A nanobody against the acyl carrier protein of Malacoplasma iowae

The site on this acyl carrier protein from Malacoplasma iowae posed a mixed chemical problem. Its largely helical surface placed methionine, leucine and isoleucine side chains among acidic ones, so a binder had to cover nonpolar atoms while accommodating carboxylates that are costly to strip of water. All structures and outcomes described here were predicted by modelling, and none has been checked by experiment.

Target sequence: MNIKNDVIKIIKNELNIDLNEKKMGINFKEFGVDSLEIMELIIKIESEFDLSFPDDELLKLKTVNDLIGLIEQIKK

Starting nanobody sequence: QVQLVETGGGLVQPGGSLRLSCTASGFTISSRRGTWYRQAPGKQRELVAVILPNGRVINYTDSVRGRFTISRDNTKNMVYLQMNSLKPEDTAVYYCNVQNVNSWGQGTQVTVSS

Here is the predicted structure of the unmutated complex.
């Protein structure tokens, strides 16, 4: 299982955004994703990965890299 | 038995108000995010608002910001949606859900018509 590739696929499917390495570190706001769209993504990820994000970590998420890191930490 | 029941919908004129209630049974919601969705005829279900366990609101969809307020009462195991200044485009079946619950209620119909 490659978490990074799975997340990129989910983001493409849910938000219709093609990610490259430069976009992985950019704040979601900078490529036009609002906070409610981020929540839709989070809910889909929780379902697909069968996990629950802690609320305090959820509020800190700013980038796709942040999201991937948090998934990896929970799955560890 | 895990169950979510939405109530409070109805027929209202534009500019009117309704308060929706979501009652959870068979489990407690105090540690779970609460959500409201809506589904208009012929459209996909859309997320309307999200509230954290502690009552902090994450956001609202742009079309309802300033008019709708999501809230919760953990002691009653309930989530609410106060809808003010209703518009015809708010017409939909409204559903609540909570974090990691894989069941849906029947929803409650809101119809805004002059």
């Amino acid at each position: 299982m490659n978490i990074k590739n799975d997340v990129i696929k989910i983001i493409k499917n849910e938000l219709n955004i093609d990610l490259n390495e430069k976009k992985m570190g950019i704040n979601f706001k900078e490529f036009g994703v609002d906070s409610l769209e981020i929540m839709e993504l989070i809910i889909k990820i929780e379902s697909e990965f069968d996990l629950s994000f802690p609320d305090d970590e959820l509020l800190k998420l700013k980038t796709v890299n942040d999201l991937i890191g948090l998934i990896e930490q929970i799955k560890k | 038995q895990v169950q979510l029941v939405e109530t409070g919908g109805g027929l209202v004129q534009p500019g009117g108000s309704l308060r929706l209630s979501c009652t959870a049974s068979g489990f407690t919601i105090s540690s779970r995010r609460g959500t409201w969705y809506r589904q208009a005829p012929g459209k996909q279900r859309e997320l309307v608002a999200v509230i954290l366990p502690n009552g902090r609101v994450i956001n609202y969809t742009d079309s309802v910001r300033g008019r709708f307020t999501i809230s919760r009462d953990n002691t009653k195991n309930m989530v609410y949606l106060q809808m003010n200044s209703l518009k015809p485009e708010d017409t939909a079946v409204y559903y609540c859900n909570v974090q990691n619950v894989n069941s849906w209620g029947q929803g409650t119909q809101v119809t805004v018509s002059s």

Residues are numbered sequentially along each chain, without an antibody numbering scheme. In the starting model, the nanobody's CDR2 lay against the target's Ser35, Leu36, Met39, Asp55 and Leu59, while framework Leu47 met the target's Leu36 and Glu40. CDR1 reached the target's Met39, Glu46 and Leu58, and CDR3 hydrogen-bonded to its Glu46 and Ser52. Each step made one nanobody mutation in the template, meaning the best design up to that point.

The first step was I58A, in CDR2, where the isoleucine had rested against the target's Met39. Predicted affinity decreased, and the template was kept. The variant could not be placed on the target with confidence, but alanine's methyl group was probably too small to cover the methionine as the branched side chain had.

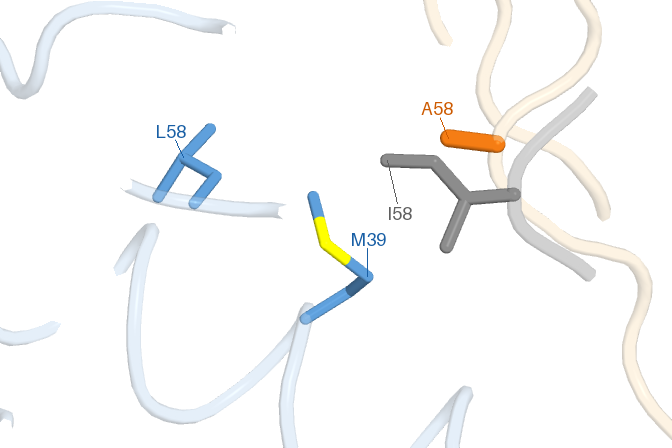
The I58A mutation beside target Met39 and Leu58, with the old side chain in gray, the new one in orange and target residues in blue. These views use one predicted model apiece and draw its polar contacts as dashes; only those that persist from model to model count as bonds in the text.

Next came R33Y, in CDR1. The arginine had lain against the target's Met39 and Leu58 and formed a salt bridge with its Glu46. The calculation favored the mutation, and it entered the template. Tyrosine kept the nonpolar contacts, added the target's Ile43 and both touched and hydrogen-bonded to Glu46. Elsewhere, the nanobody's Ile58 gained contact with target Ser35, and its Gln99 settled against Glu46 and bonded to the backbone of target Phe53. The ring likely suited the hydrophobic patch better than arginine had, while the hydroxyl still gave the carboxylate a partner.

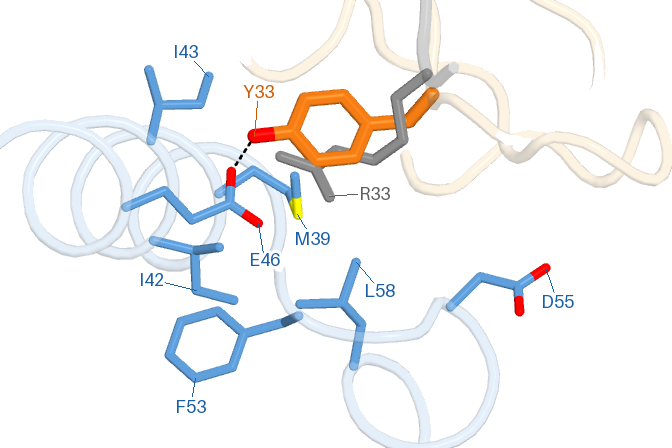
The R33Y mutation with target Met39, Ile43, Glu46 and Leu58.

Q99N shortened a CDR3 glutamine that lay against the target's Glu46 and hydrogen-bonded to both that residue and the Phe53 backbone. The variant ranked far lower and was dropped. No reliable binding geometry emerged. Asparagine offers the same amide on a chain one methylene shorter, which suggested that reach mattered here.

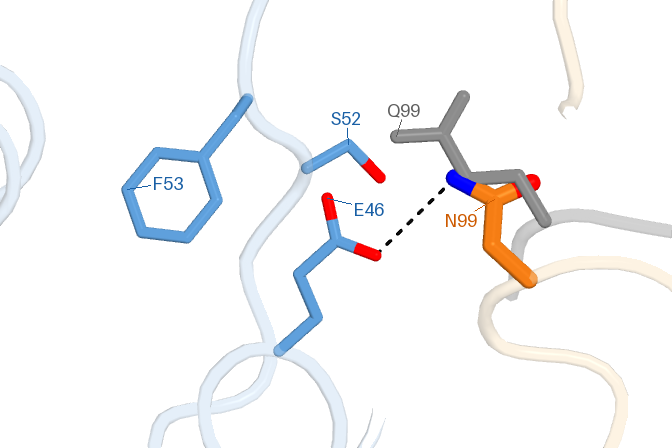
The Q99N mutation near target Glu46, Ser52 and Phe53.

In the following step, Y33P replaced the tyrosine that covered the target's Met39, Ile43 and Leu58 and bonded to Glu46. Predicted affinity fell sharply, so tyrosine stayed. The modelled placement was uncertain. Proline has neither the reach nor a hydrogen-bond donor, and its constrained backbone may also have disturbed CDR1.

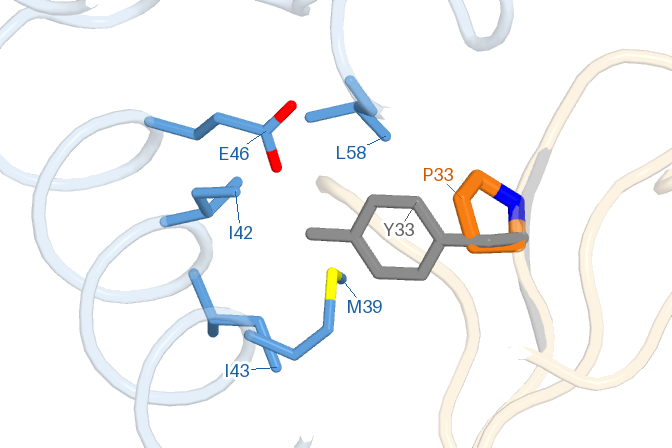
The Y33P variant laid onto the earlier design's pose, with target Met39, Ile43, Glu46 and Leu58.

N100M changed a CDR3 asparagine that hydrogen-bonded to the target's Ser52 and the backbone of its Leu51. The ranking was essentially unchanged, and the template retained asparagine. Methionine gave up those bonds and instead lay against the target's Glu46, Asp50 and Leu51. The added packing apparently made up for the lost polar interactions.

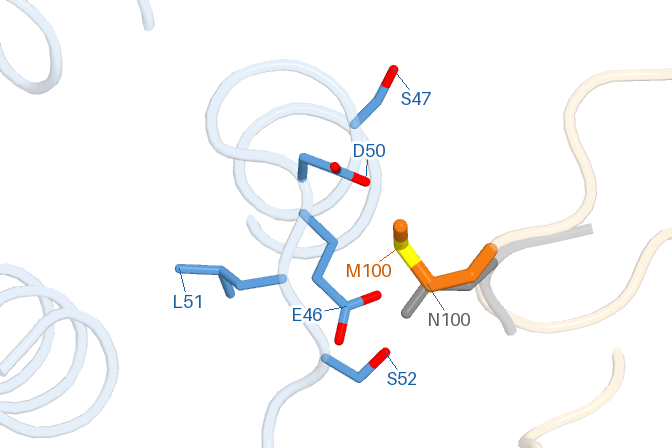
The N100M mutation with target Glu46, Asp50, Leu51 and Ser52.

Q99Y put an aromatic side chain in place of the glutamine linking the target's Glu46 and Phe53 backbone. It was strongly disfavored by the calculation and was not kept. The model gave no trustworthy arrangement for the complex. Although tyrosine can hydrogen-bond, its rigid ring and distant hydroxyl probably could not reproduce the geometry of the glutamine amide.

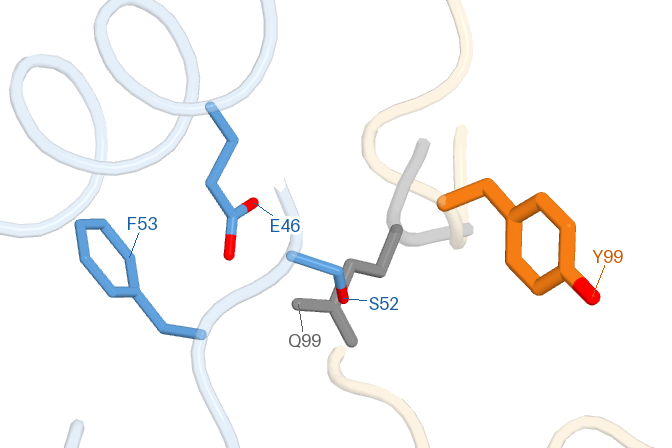
The Q99Y mutation near target Glu46, Ser52 and Phe53.

Back in CDR2, N59K replaced an asparagine that hydrogen-bonded to the target's Ser35 and touched its Leu36. Predicted affinity decreased greatly, leaving the template as it was. The variant had no dependable placement. A positive charge might have seemed attractive near the target's Asp34 and Glu37, but lysine may have been too long to sit at the start of this helix.

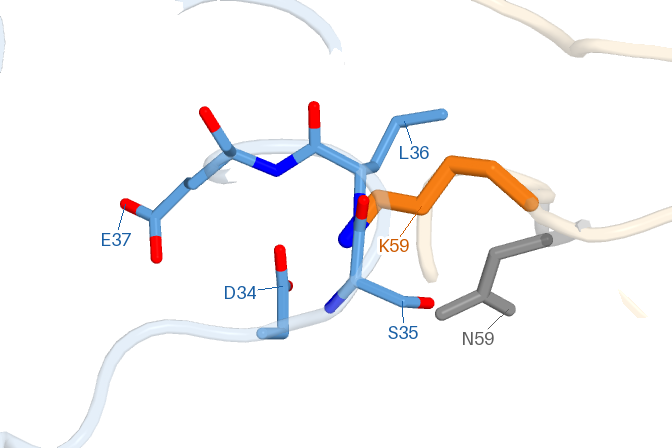
The N59K variant laid onto the earlier design's pose, with target Asp34, Ser35, Leu36 and Glu37.

Y33F removed only the hydroxyl from the tyrosine that spanned the target's Met39, Ile43 and Leu58 and bonded to Glu46. This variant ranked much lower and was discarded. Its position on the target could not be established with confidence. Since the ring was preserved, the comparison pointed to the hydroxyl, most plausibly because a ring beside Glu46 needed to offer the carboxylate a hydrogen bond.

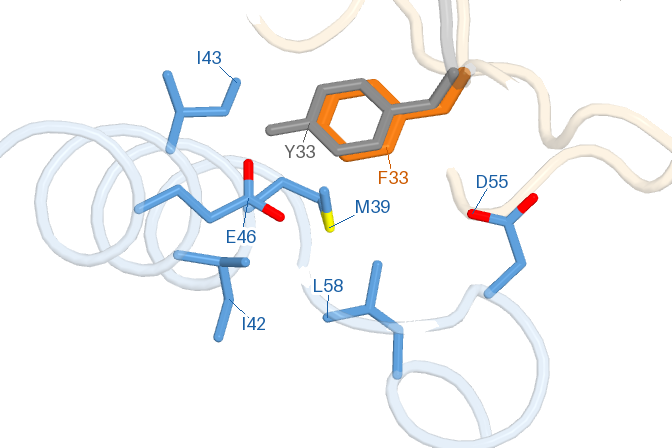
The Y33F mutation with target Met39, Ile43, Glu46 and Leu58.

N59D exchanged an amide for a carboxylate at the asparagine that bonded to the target's Ser35 and touched Leu36. Predicted affinity increased, and aspartate was carried forward. It sat against Ser35 and Leu36 without the earlier hydrogen bond and brought its negative charge close to the target's Asp34. Those contacts did not explain the gain. In general, aspartate can interact well with the positive end of a helix dipole, and it preserved the compact shape of asparagine, but this remained conjecture.

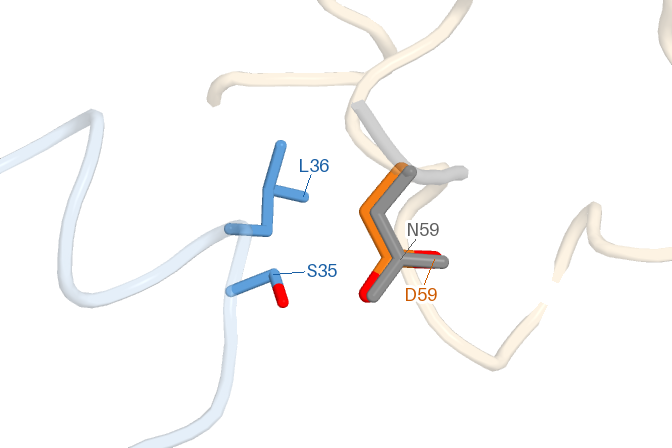
The N59D mutation beside target Ser35 and Leu36.

The next mutation, P53S, altered a CDR2 proline that rested against the target's Asp55. The variant ranked higher and became the template. Serine hydrogen-bonded to Asp55 through both its side chain and its backbone, and the nanobody's neighboring Leu52 gained contact with the same aspartate. Proline lacks a backbone NH, so the likely benefit was that serine supplied donors to a carboxylate that had previously faced a nonpolar ring.

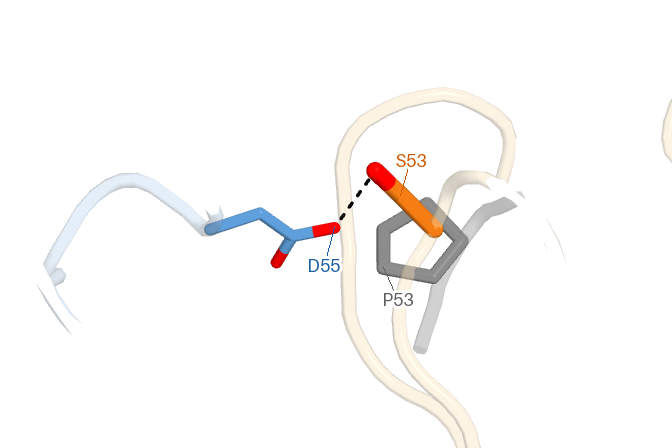
The P53S mutation beside target Asp55.

Q99S then placed serine where glutamine had bonded to the target's Glu46 and Phe53 backbone. The calculation disfavored it heavily, and glutamine remained. Serine only grazed Glu46 and made neither hydrogen bond. As with asparagine, a polar group on too short a side chain appeared unable to bridge the gap.

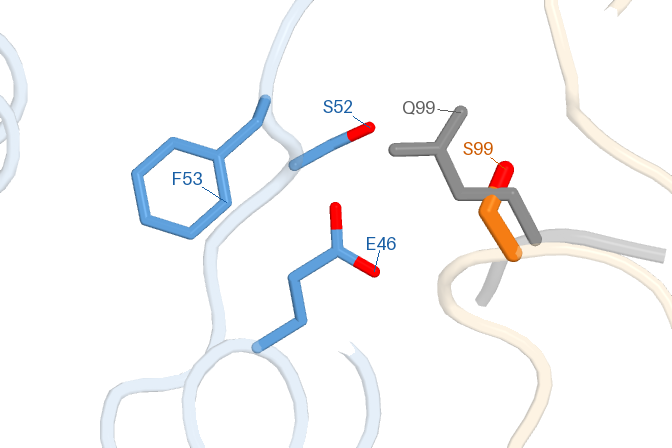
The Q99S mutation near target Glu46, Ser52 and Phe53.

V50E changed a CDR2 valine that was in contact with the target's Met39. There was a large decrease in predicted affinity, and the mutation was set aside. The complex could not be modelled convincingly. Glutamate would probably have buried a charge against nonpolar surface, on a target that was already acidic.

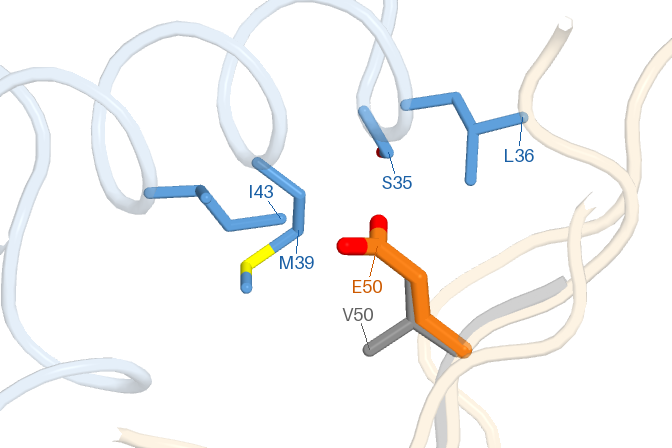
The V50E variant laid onto the earlier design's pose, with target Ser35, Leu36, Met39 and Ile43.

Y33W enlarged the ring that covered the target's Met39, Ile43 and Leu58 and bonded to Glu46. It ranked lower, so the template kept tyrosine. Tryptophan maintained the hydrophobic contacts, and the nanobody's Val50 gained contact with target Leu36, but the interaction with Glu46 disappeared. The indole NH was presumably misplaced for that bond, although the broad ring may explain why the penalty was milder than with phenylalanine.

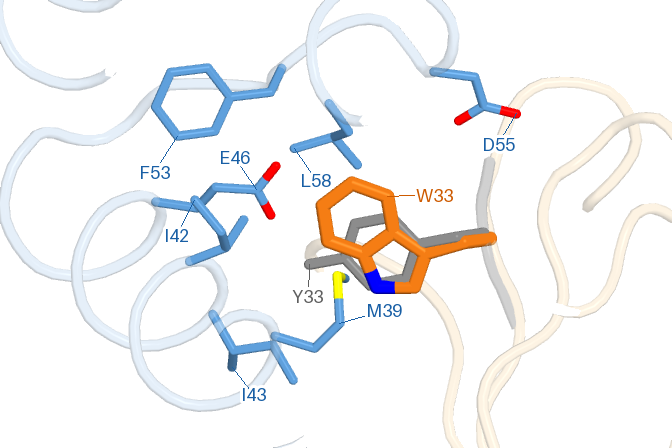
The Y33W mutation with target Met39, Ile43, Glu46 and Leu58.

Y33L substituted an aliphatic side chain for the same tyrosine, with its nonpolar contacts and bond to the target's Glu46. Predicted affinity dropped steeply, and the variant was not retained. Leucine made only marginal contact with the target's Met39 and Leu58, and a new hydrogen bond from the nanobody's Asp59 to target Ser35 did not compensate. Leucine seemed too short to fill the space and had no donor for the glutamate.

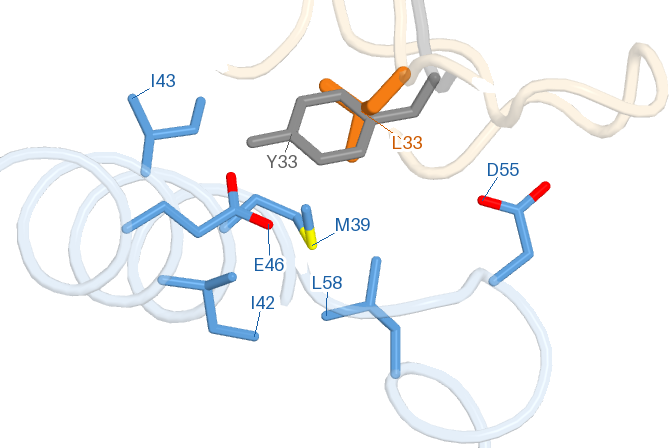
The Y33L mutation with target Met39, Ile43, Glu46 and Leu58.

Q99D introduced an acid at the glutamine that bonded to the target's Glu46 and Phe53 backbone. It ranked far below the template, which stood. Aspartate lost those bonds and placed its charge near Glu46, while the nanobody's Asn100 gained contact with Glu46 but lost its bond to target Ser52. Repulsion probably compounded the short reach already seen with asparagine and serine.

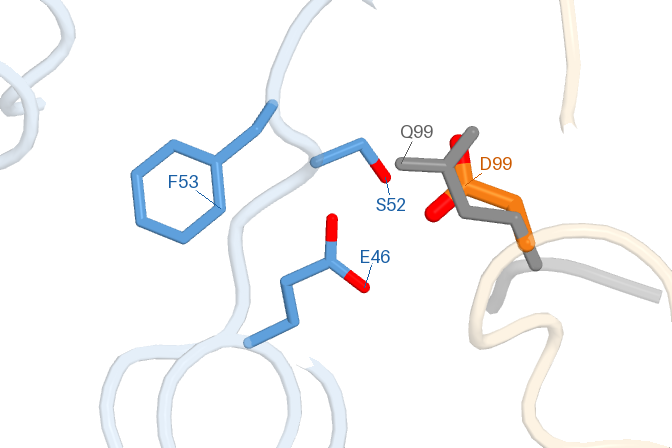
The Q99D mutation near target Glu46, Ser52 and Phe53.

D59Q replaced the aspartate lying against the target's Ser35 and Leu36 with a longer, neutral side chain. The calculation disfavored the change, and aspartate was kept. Glutamine touched the same residues, so the contacts offered no explanation. Together with the lysine result, it suggested that short side chains fitted best here.

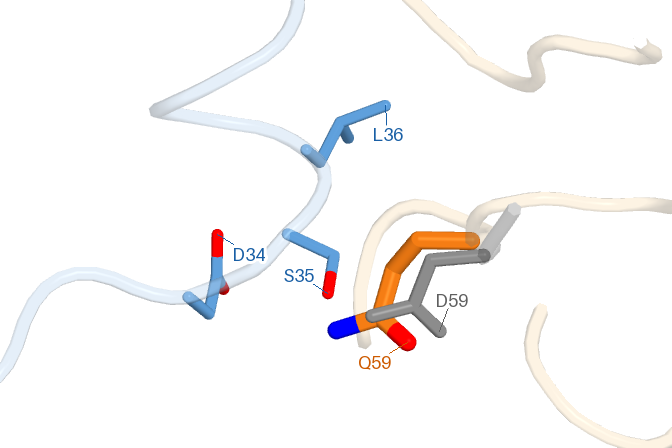
The D59Q mutation with target Asp34, Ser35 and Leu36.

The best design overall combined R33Y, N59D and P53S. It ranked far higher than the starting nanobody, although its predicted interface was only moderately confident.

Final sequence: QVQLVETGGGLVQPGGSLRLSCTASGFTISSRYGTWYRQAPGKQRELVAVILSNGRVIDYTDSVRGRFTISRDNTKNMVYLQMNSLKPEDTAVYYCNVQNVNSWGQGTQVTVSS

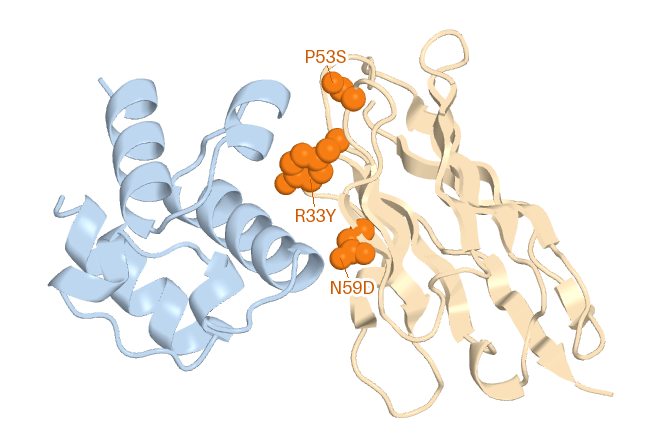
The final complex, with the target in pale blue, the nanobody in pale orange and the side chains that differ from the start as orange spheres.

Taken together, the predictions favored a binder that covered the target's hydrophobic patch and offered well-placed neutral donors to the surrounding acids. Nanobody positions 33 and 99 were especially demanding. Tyr33 laid a ring across the target's Met39, Ile43 and Leu58 and a hydroxyl at Glu46, while Gln99 had the length and amide to link Glu46 with the Phe53 backbone. Nonpolar Val50 and Ile58 were preferred against target Met39, serine at position 53 beside target Asp55, and compact aspartate at position 59 against target Ser35 and Leu36. Position 100 accepted either asparagine or methionine, and the contacts of the nanobody's Leu47, Leu52 and Arg56 were not probed by mutation. The calculations argued against losing the hydroxyl at position 33, shortening or enlarging residue 99, trimming residue 58, lengthening residue 59, and placing a carboxylate against the target's Met39 or Glu46.